Scientist: This site asks a binder to hold a greasy N-terminus, meet the backbone of a strand and cope with a mix of arginines and acidic side chains. The target is the UPF0102 protein DRI71_00315 from Bacteroidota, and the binder is an antibody Fv.

Target: MINRKRIGDRGEDNAVNFLLANGYEVLQRNFRFGRGEVDIIAQKSEILVFIEVKTRKNTNYGYPETFLSEPQQERIHLAAEEYVIQNKWQGNIRFDIISILWDADTSNFEHFEDAF

Starting design: VH: EVQLQESGPSLVKPSQTLSLTCSVTGDSIRVALWSWIRKFPGNKLEYMGYIDYLGDTFYHPSLKSRISITRDTSKNQYYLQLNSVTTEDTATYYCASDQLAVWGAGTTVTVSS VL: DIVLTQSPATLSVTPGDSVSLSCRASQSVGVDLHWYQQKSHESPRLLIKYIQSRHSGIPSRFSGSGSGTDFTLSINSVETEDFGMYFCQQSGDDPLTFGGGTKLEIK

Structure prediction before any mutation:
């Protein structure tokens, strides 16, 4: 496995551990194609999930769309399209956000399924 | 189905350049990352480097002064060039797809006088 | 470079036994630890990615566990087709590195 992201991003490592604990199979991290990029690609049941990880402050709690700008969403969609083509995926796909509080307490994870 | 096959000489003399070709079928090398790995006698594996979809490369620091990875997208092939080889470069050379999920059959290269 | 130390170097078992193979990293690799199988005269085969995620087509008797620096590949009820070399590989830091391998052989 090739990971183009350096050790030290504890938020993404914690998000991967959260996904694994909740029955996801993690397929790839830090997938990039052209302008496209996505933090985590995972699968649960027959759904392929493209996940962006965001660290947030408590005062920004609530709305998934406030975590990602439209250009960021577009970059994730571009990466997802290419991944689906490369892997000949025929099933359903989903775009999620995992929001993590700054103190890195794993009890402060929020997983927004189908967030964008 | 992605398949990879290495080709090139099985014997190279010290100080020469080792040149290998990886032929890829079932997918386009214009996407993802494409790697070279070698396995020394004694089962030690060493990751050598990759070429990505933009044509940019990464090389293992110990090889950086003598390694070159290039590609020809029209032939769907990518290449390894290792300069100034010694007997220490005797190994089985593999090409591998993105994620190191699919590997070629491997080609054994002996560096000997 | 991150050094991956696999133990034991050789593990002799009878088909039907359950076994565990160890991989220890010289520094934390987070969750970026993967396992490969290589049988004699074959190419390496990806088994497990990201500690515990089985690659497509890998039998459920293979499982992975661990965190940080200590990782385990478990094979529940070894089958005759499972004998061969097993390597761990880390992708947490450049350059990518492999462990020295564990040979699983028939007793």
């Amino acid at each position: 496995m090739i990971n183009r992201k350096r050790i030290g991003d504890r938020g993404e490592d914690n998000a991967v551990n959260f996904l694994l604990a909740n029955g996801y199979e993690v397929l790839q991290r830090n997938f990039r194609f052209g302008r496209g990029e996505v933090d985590i690609i995972a699968q649960k049941s027959e759904i392929l999930v493209f996940i962006e990880v965001k660290t947030r402050k408590n005062t920004n709690y609530g709305y998934p769309e406030t975590f990602l700008s439209e250009p960021q969403q577009e970059r994730i969609h571009l990466a997802a399209e290419e991944y689906v083509i490369q892997n000949k995926w025929q099933g359903n796909i989903r775009f999620d956000i995992i929001s993590i509080l700054w103190d890195a307490d794993t009890s402060n994870f929020e997983h927004f399924e189908d967030a964008f | 189905e992605v398949q990879l096959q290495e080709s090139g000489p099985s014997l190279v003399k010290p100080s020469q350049t080792l040149s290998l070709t990886c032929s890829v079928t079932g997918d386009s090398i214009r996407v993802a990352l494409w790697s070279w790995i070698r396995k020394f006698p004694g089962n030690k594996l060493e990751y050598m480097g990759y070429i990505d979809y933009l044509g940019d490369t990464f090389y293992h620091p110990s090889l950086k002064s003598r390694i070159s990875i290039t590609r020809d997208t029209s032939k769907n092939q990518y290449y390894l060039q290792l300069n100034s080889v010694t007997t220490e470069d005797t190994a089985t050379y593999y090409c591998a797809s993105d994620q190191l999920a699919v590997w070629g059959a491997g080609t054994t290269v002996t560096v000997s006088s | 470079d991150i050094v991956l130390t696999q133990s034991p170097a050789t593990l002799s078992v009878t088909p039907g036994d359950s076994v565990s193979l160890s991989c220890r990293a010289s520094q934390s690799v987070g969750v970026d630890l993967h396992w490969y199988q290589q049988k004699s005269h074959e190419s390496p085969r990806l088994l497990i990615k990201y500690i515990q995620s089985r690659h497509s087509g890998i039998p459920s008797r293979f499982s992975g566990s661990g965190s940080g620096t200590d990782f385990t590949l478990s094979i529940n009820s070894v089958e005759t087709e499972d004998f061969g070399m097993y390597f761990c590989q880390q992708s947490g830091d450049d350059p990518l590195t492999f462990g020295g391998g564990t040979k699983l052989e028939i007793k």

Colleague: Both the structures and the changes in binding are computed, and no measurement confirms them. HC and LC mark the binder's heavy and light chains, and numbering runs sequentially along each chain.

Scientist: The first step is LC D94Y, in CDR-L3, where the aspartate has no consistent contact with the target. How would you characterise its impact on the bound state?

Colleague: The bound state is predicted to be stabilised, so this becomes the running best. LC Tyr94 rests against target Asn3 and Arg4, perhaps because the larger ring reaches further.

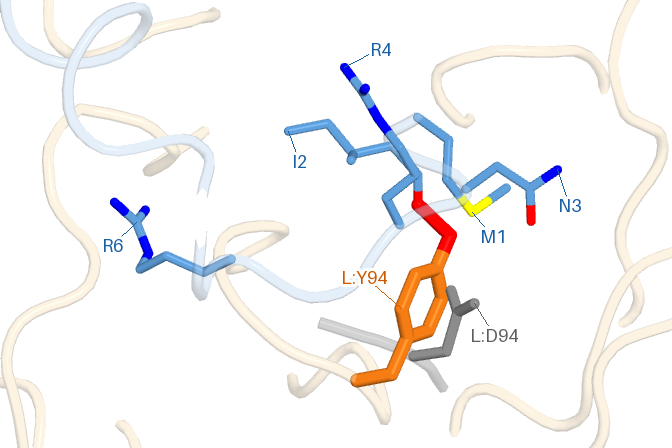
LC D94Y near target Asn3 and Arg4, with the old side chain gray, the new one orange and target residues blue. Dashes in these pictures mark polar contacts in a single prediction; a bond that most other predictions lack is treated as absent in the text.

Scientist: In CDR-L1, LC Val31 touches target Val16, while LC Asp32 forms a salt bridge with target Arg29 near the like-charged Asp13. How's binding affected by LC V31I with LC D32E?

Colleague: Very negatively, in the prediction, and the running best stays. No reliable pose emerges. The bigger side chains may crowd this patch, but neither can be blamed alone.

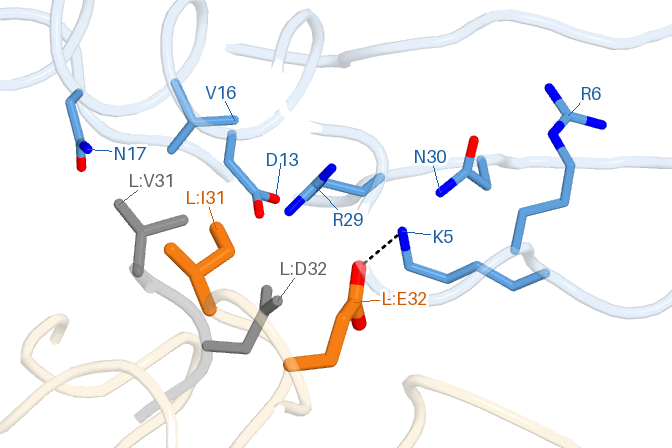
LC V31I and LC D32E with target Asp13, Val16 and Arg29.

Scientist: LC Tyr50, in CDR-L2, lies along target Val26 through Arg29 and hydrogen-bonds to the Arg29 backbone. Does the LC Y50H variant bind more tightly than the running best?

Colleague: No; predicted binding is far weaker, and the binder cannot be placed with confidence. Histidine is aromatic, but probably too short to reproduce tyrosine's hydrogen bond and coverage of the strand.

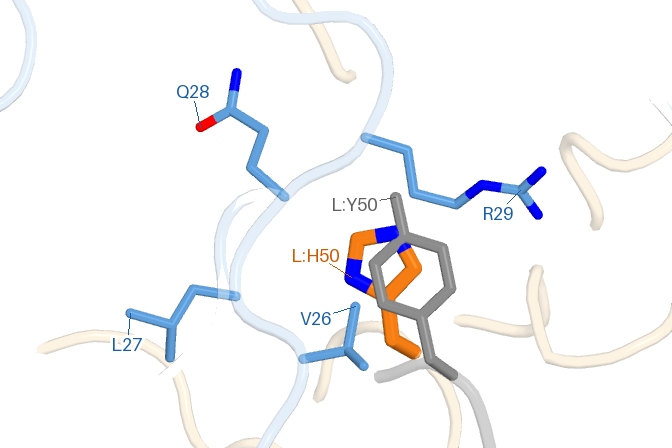
LC Y50H beside target Val26 through Arg29.

Scientist: HC Y53L replaces a CDR-H2 ring touching target Arg32, and LC Y50S replaces that strand-facing tyrosine. Categorise the pair: affinity-enhancing, affinity-reducing or affinity-neutral.

Colleague: Strongly affinity-reducing, as computed, with no trustworthy pose. Losing LC Tyr50 could be enough, given the previous step, so the leucine's own effect is unknown.

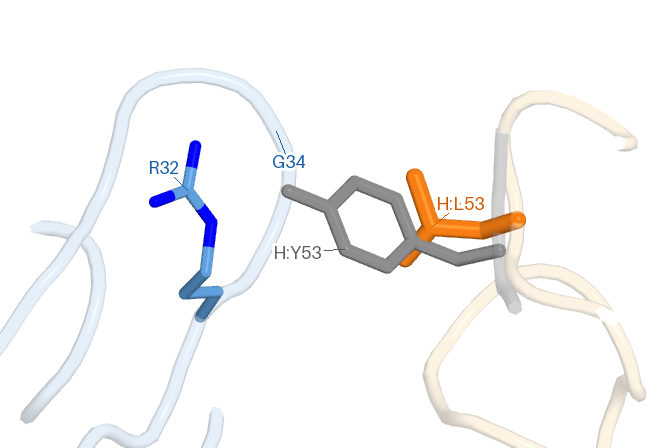
HC Y53L, laid onto the earlier design's pose, with target Arg32 and Gly34.

Scientist: HC Asp98, in CDR-H3, hydrogen-bonds to target Gln28, on the strand LC Tyr50 covers. Is a variant with HC D98H and LC Y50H going to bind worse?

Colleague: Yes, it is expected to bind far worse, and its placement is uncertain. LC Y50H is already damaging alone, and the second histidine offers no rescue.

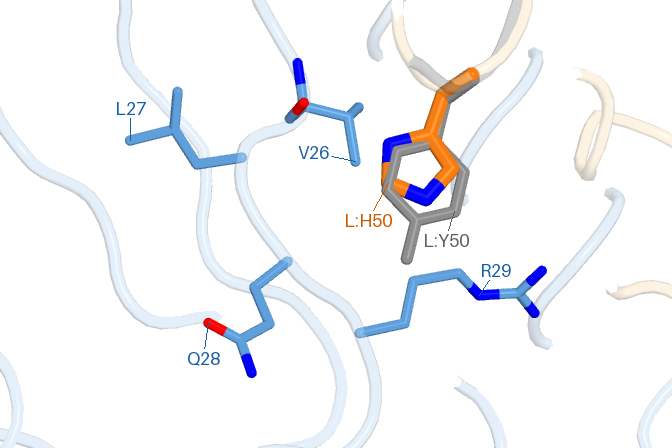
LC Y50H, overlaid on the earlier design's pose, with target Val26 through Arg29.

Scientist: LC Gly30, in CDR-L1, just grazes target Asp13. What does LC G30P do to the bound state?

Colleague: Its predicted stability is essentially unaltered, so glycine stays. The pose shifts, bringing LC Pro30 and LC Val31 against target Asp13, but the added contact brings no evident gain.

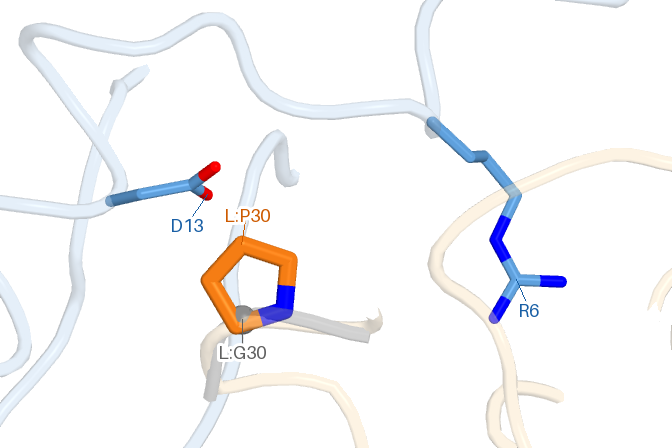
LC G30P with target Arg6 and Asp13.

Scientist: HC Tyr53 leans on target Arg32. How's binding affected by HC Y53D?

Colleague: Positively, by prediction, and it joins LC D94Y in the running best. HC Asp53 makes a salt bridge with target Arg4 and a hydrogen bond to the target's Gly34 backbone. A carboxylate plausibly suits this arginine-rich neighbourhood.

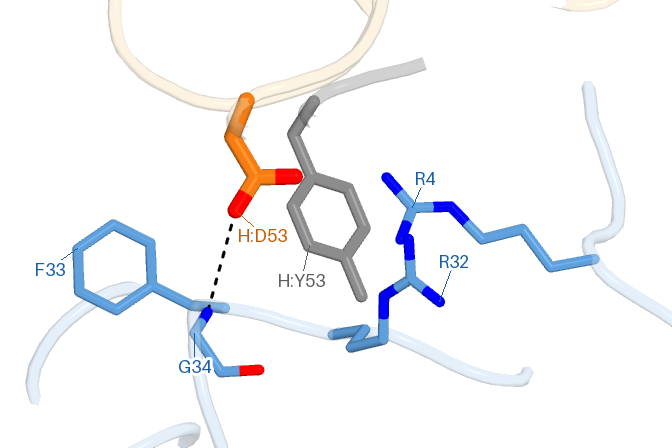
HC Y53D among target Arg4, Arg32, Phe33 and Gly34.

Scientist: The backbone of LC Gly92, in CDR-L3, hydrogen-bonds to target Arg10. Does LC G92Y bind more tightly than the running best?

Colleague: No; modelled binding is much weaker. That hydrogen bond disappears, and the tyrosine only brushes target Asp13. The loop may need glycine's small size or flexibility to present its backbone.

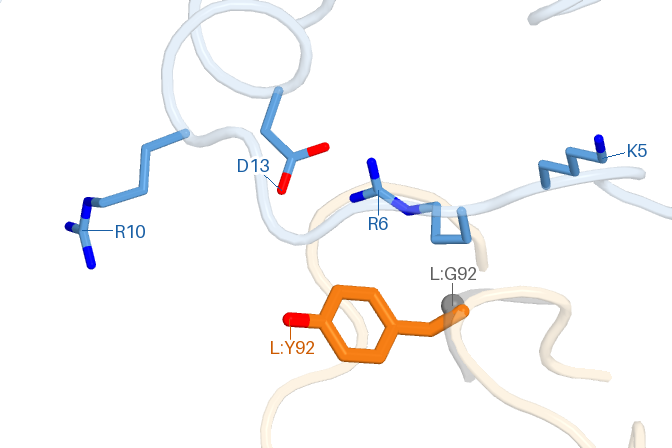
LC G92Y with target Arg10 and Asp13.

Scientist: LC Lys49, a framework residue, sits against target Met1 and Leu27. How would you categorise LC K49I for affinity?

Colleague: Predicted to be sharply affinity-reducing, with no dependable pose. Although both partners are hydrophobic, branched isoleucine may fit poorly where lysine's long, flexible chain lies.

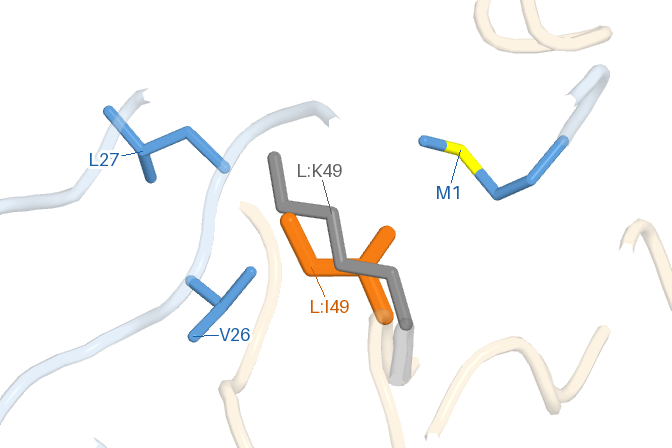
LC K49I, laid onto the earlier design's pose, with target Met1, Val26 and Leu27.

Scientist: LC Y50D puts an acid in place of the ring along target Val26 through Arg29. Is that variant going to bind worse?

Colleague: Yes, far worse in the prediction, and no convincing complex forms. Having target Arg29 nearby apparently cannot compensate for the lost ring.

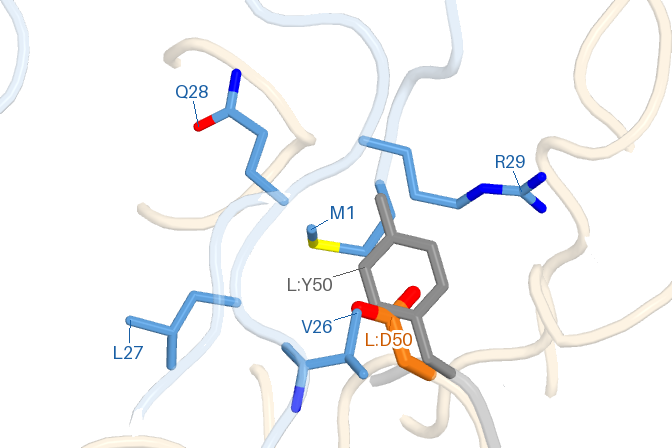
LC Y50D, overlaid on the earlier design's pose, with target Met1 and Val26 through Arg29.

Scientist: LC Tyr94 now hydrogen-bonds to the backbone of target Asn3. How would you characterise the impact of reverting it, LC Y94D?

Colleague: The computed bound state is destabilised, so tyrosine stays. The aspartate touches target Met1 but lacks that hydrogen bond, which may matter in this design.

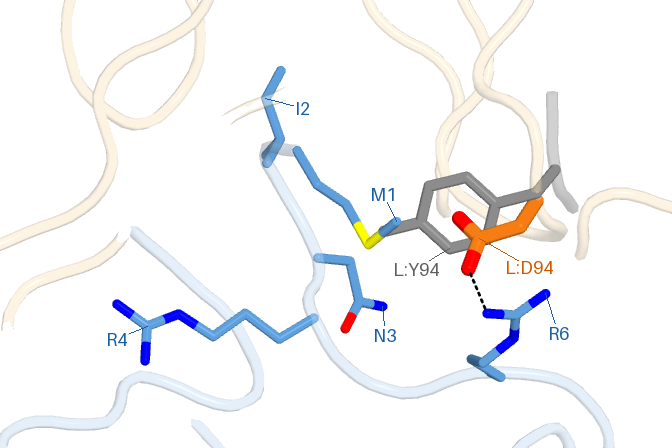
LC Y94D near target Met1 through Arg4.

Scientist: HC Leu100, in CDR-H3, contacts target Ile2. How's binding affected by HC L100M?

Colleague: It isn't, really, as predicted, and leucine is kept. Methionine touches both target Met1 and Ile2, suggesting that either hydrophobic side chain serves.

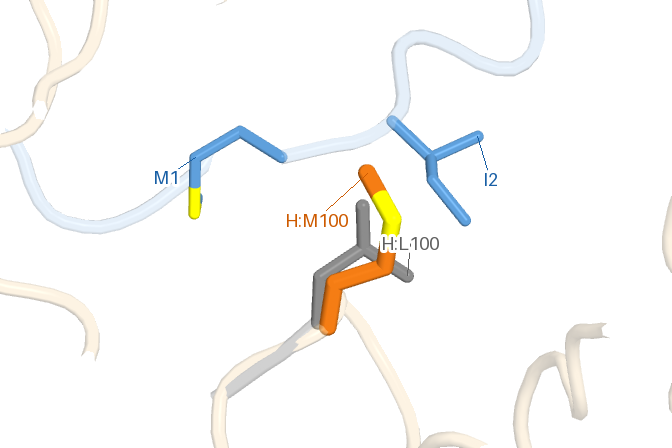
HC L100M with target Met1 and Ile2.

Scientist: LC Ile51, in CDR-L2, makes only glancing contact with target Asn17. Does LC I51V bind more tightly than the running best?

Colleague: No; binding is predicted to be weaker. Valine has no lasting target contact, though losing so faint a touch hardly explains the result.

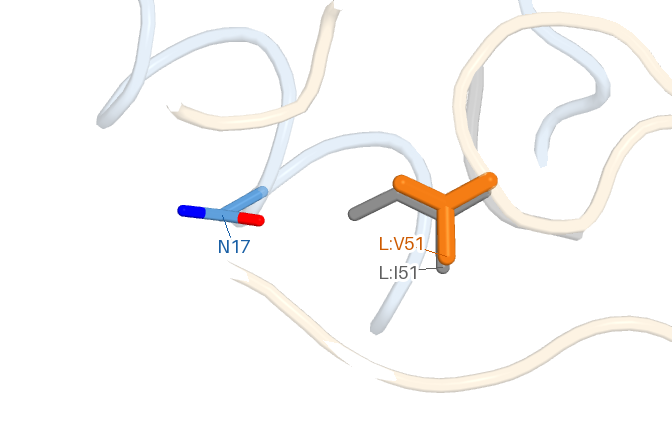
LC I51V with target Asn17.

Scientist: HC Ala32, in CDR-H1, skims target Gln86, and HC Ala101, in CDR-H3, has no regular target partner. Categorise HC A32P together with HC A101T.

Colleague: Affinity-enhancing, by prediction, and both enter the running best. HC Pro32 nestles against target Phe31 and Phe33, while HC Thr101 still lacks a partner. HC Arg30 gains a salt bridge with target Glu82 and contact with target Ile85, and target Phe33 trades HC Val31 for HC Asp53. Proline's ring suits aromatic faces and may stiffen the loop, but neither substitution appears alone, so the credit belongs to the pair.

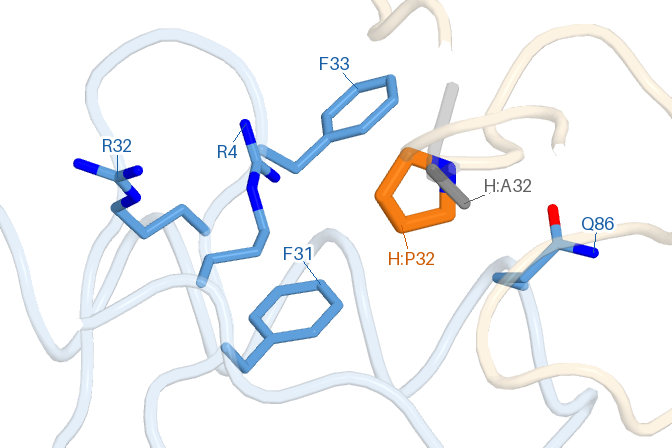
HC A32P with target Phe31, Phe33 and Gln86.

Scientist: HC Asp98 now lightly touches target Ile2 and Gln28, and LC Tyr50 meets target Met1 as well as the strand. Is HC D98N with LC Y50N going to bind worse?

Colleague: Yes, far worse, as modelled, with the pose unresolved. Losing the tyrosine is again the likely cause, though HC D98N cannot be judged separately.

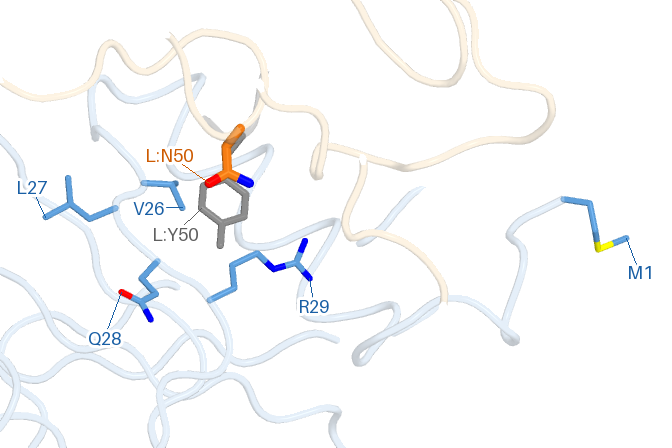
LC Y50N with target Met1 and Val26 through Arg29.

Scientist: LC His34, in CDR-L1, presses on target Met1. What is the impact of LC H34S on the bound state?

Colleague: It is predicted to be destabilised, so histidine stays. Serine loses the contact, and the backbone hydrogen bond between HC Gln99 and target Met1 goes too. Other contacts rearrange, including a new hydrogen bond from HC Asp98 to target Gln28, but serine probably leaves the methionine poorly enclosed.

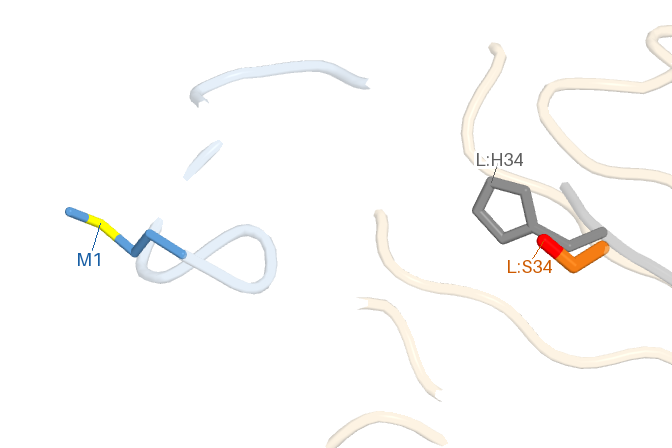
LC H34S with target Met1.

Scientist: In the present running best, LC Tyr94 still bonds to the target's Asn3 backbone. How's binding affected by LC Y94D here?

Colleague: Hardly at all, in this prediction, and tyrosine is retained. The aspartate merely grazes target Arg6. Tyrosine's advantage seems to depend on the rest of the design, and the contacts don't show why.

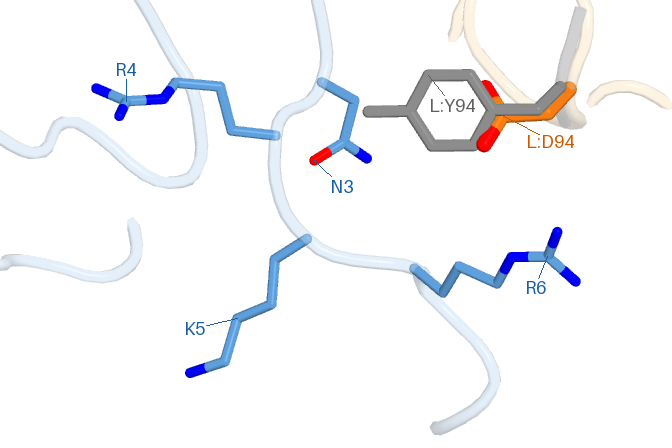
LC Y94D with target Asn3 through Arg6.

Scientist: HC Leu33, in CDR-H1, lies against target Ile2 and Arg4. Does HC L33I bind more tightly than the running best?

Colleague: No, predicted binding is essentially unchanged, so leucine stays. Isoleucine keeps both partners, which may be why it is tolerated, although HC Arg30 loses target Ile85 and HC Pro32 loses target Phe31.

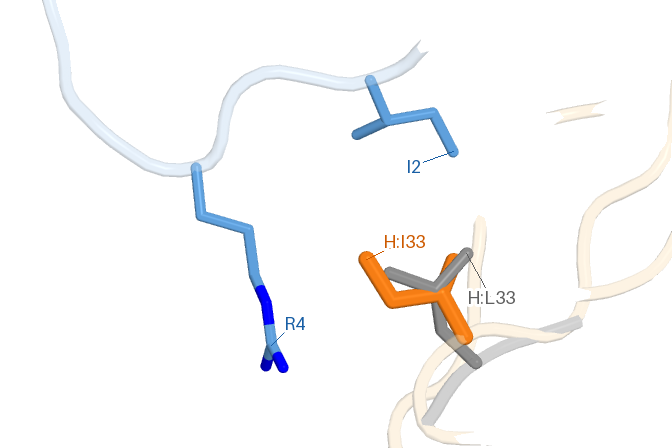
HC L33I with target Ile2 and Arg4.

Scientist: Which design comes out best overall?

Colleague: The one carrying LC D94Y, HC Y53D, HC A32P and HC A101T. It is predicted to bind far better than the start, with moderate confidence in its modelled interface.

Final design: VH: EVQLQESGPSLVKPSQTLSLTCSVTGDSIRVPLWSWIRKFPGNKLEYMGYIDDLGDTFYHPSLKSRISITRDTSKNQYYLQLNSVTTEDTATYYCASDQLTVWGAGTTVTVSS VL: DIVLTQSPATLSVTPGDSVSLSCRASQSVGVDLHWYQQKSHESPRLLIKYIQSRHSGIPSRFSGSGSGTDFTLSINSVETEDFGMYFCQQSGDYPLTFGGGTKLEIK

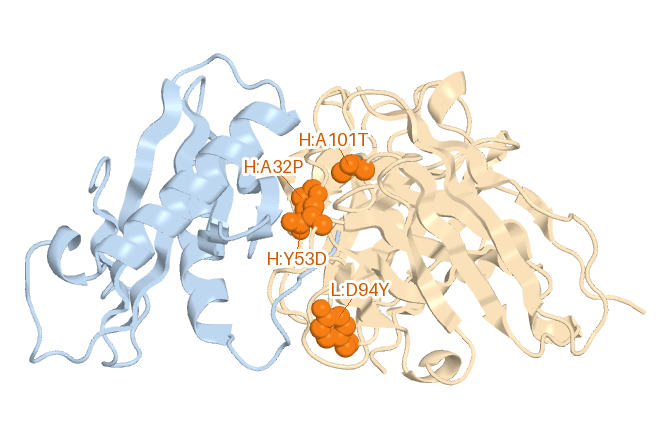
The whole final complex, with the target pale blue, the binder pale orange and side chains that differ from the start as orange spheres.

Scientist: So what does this target want from a binder?

Colleague: The predictions favour a snug pocket for its N-terminus. LC His34 and LC Lys49 flank target Met1, while LC Tyr36, LC Gln89 and HC Gln99 hydrogen-bond to its backbone. Hydrophobic side chains at HC 33 and HC 100 cover target Ile2, with some freedom of shape. Along the strand, they favour tyrosine at LC 50, offering both a broad ring and a hydrogen bond; every variant lacking it fares far worse.

Around that core, they favour complementary charges. LC Asp32 pairs with target Arg10 and Arg29, HC Arg30 with target Glu82, and HC Asp27 with target Lys88. Aspartate is preferred to tyrosine at HC 53, although in the final model it is HC Asp52 that pairs with target Arg4. They also favour HC Pro32 against the target's phenylalanines, in company with HC Thr101, and, less consistently, tyrosine at LC 94.

They argue against putting a bulky ring at LC Gly92, shrinking LC His34 or LC Ile51, swapping LC Lys49 for isoleucine, or enlarging LC Val31 and LC Asp32 together.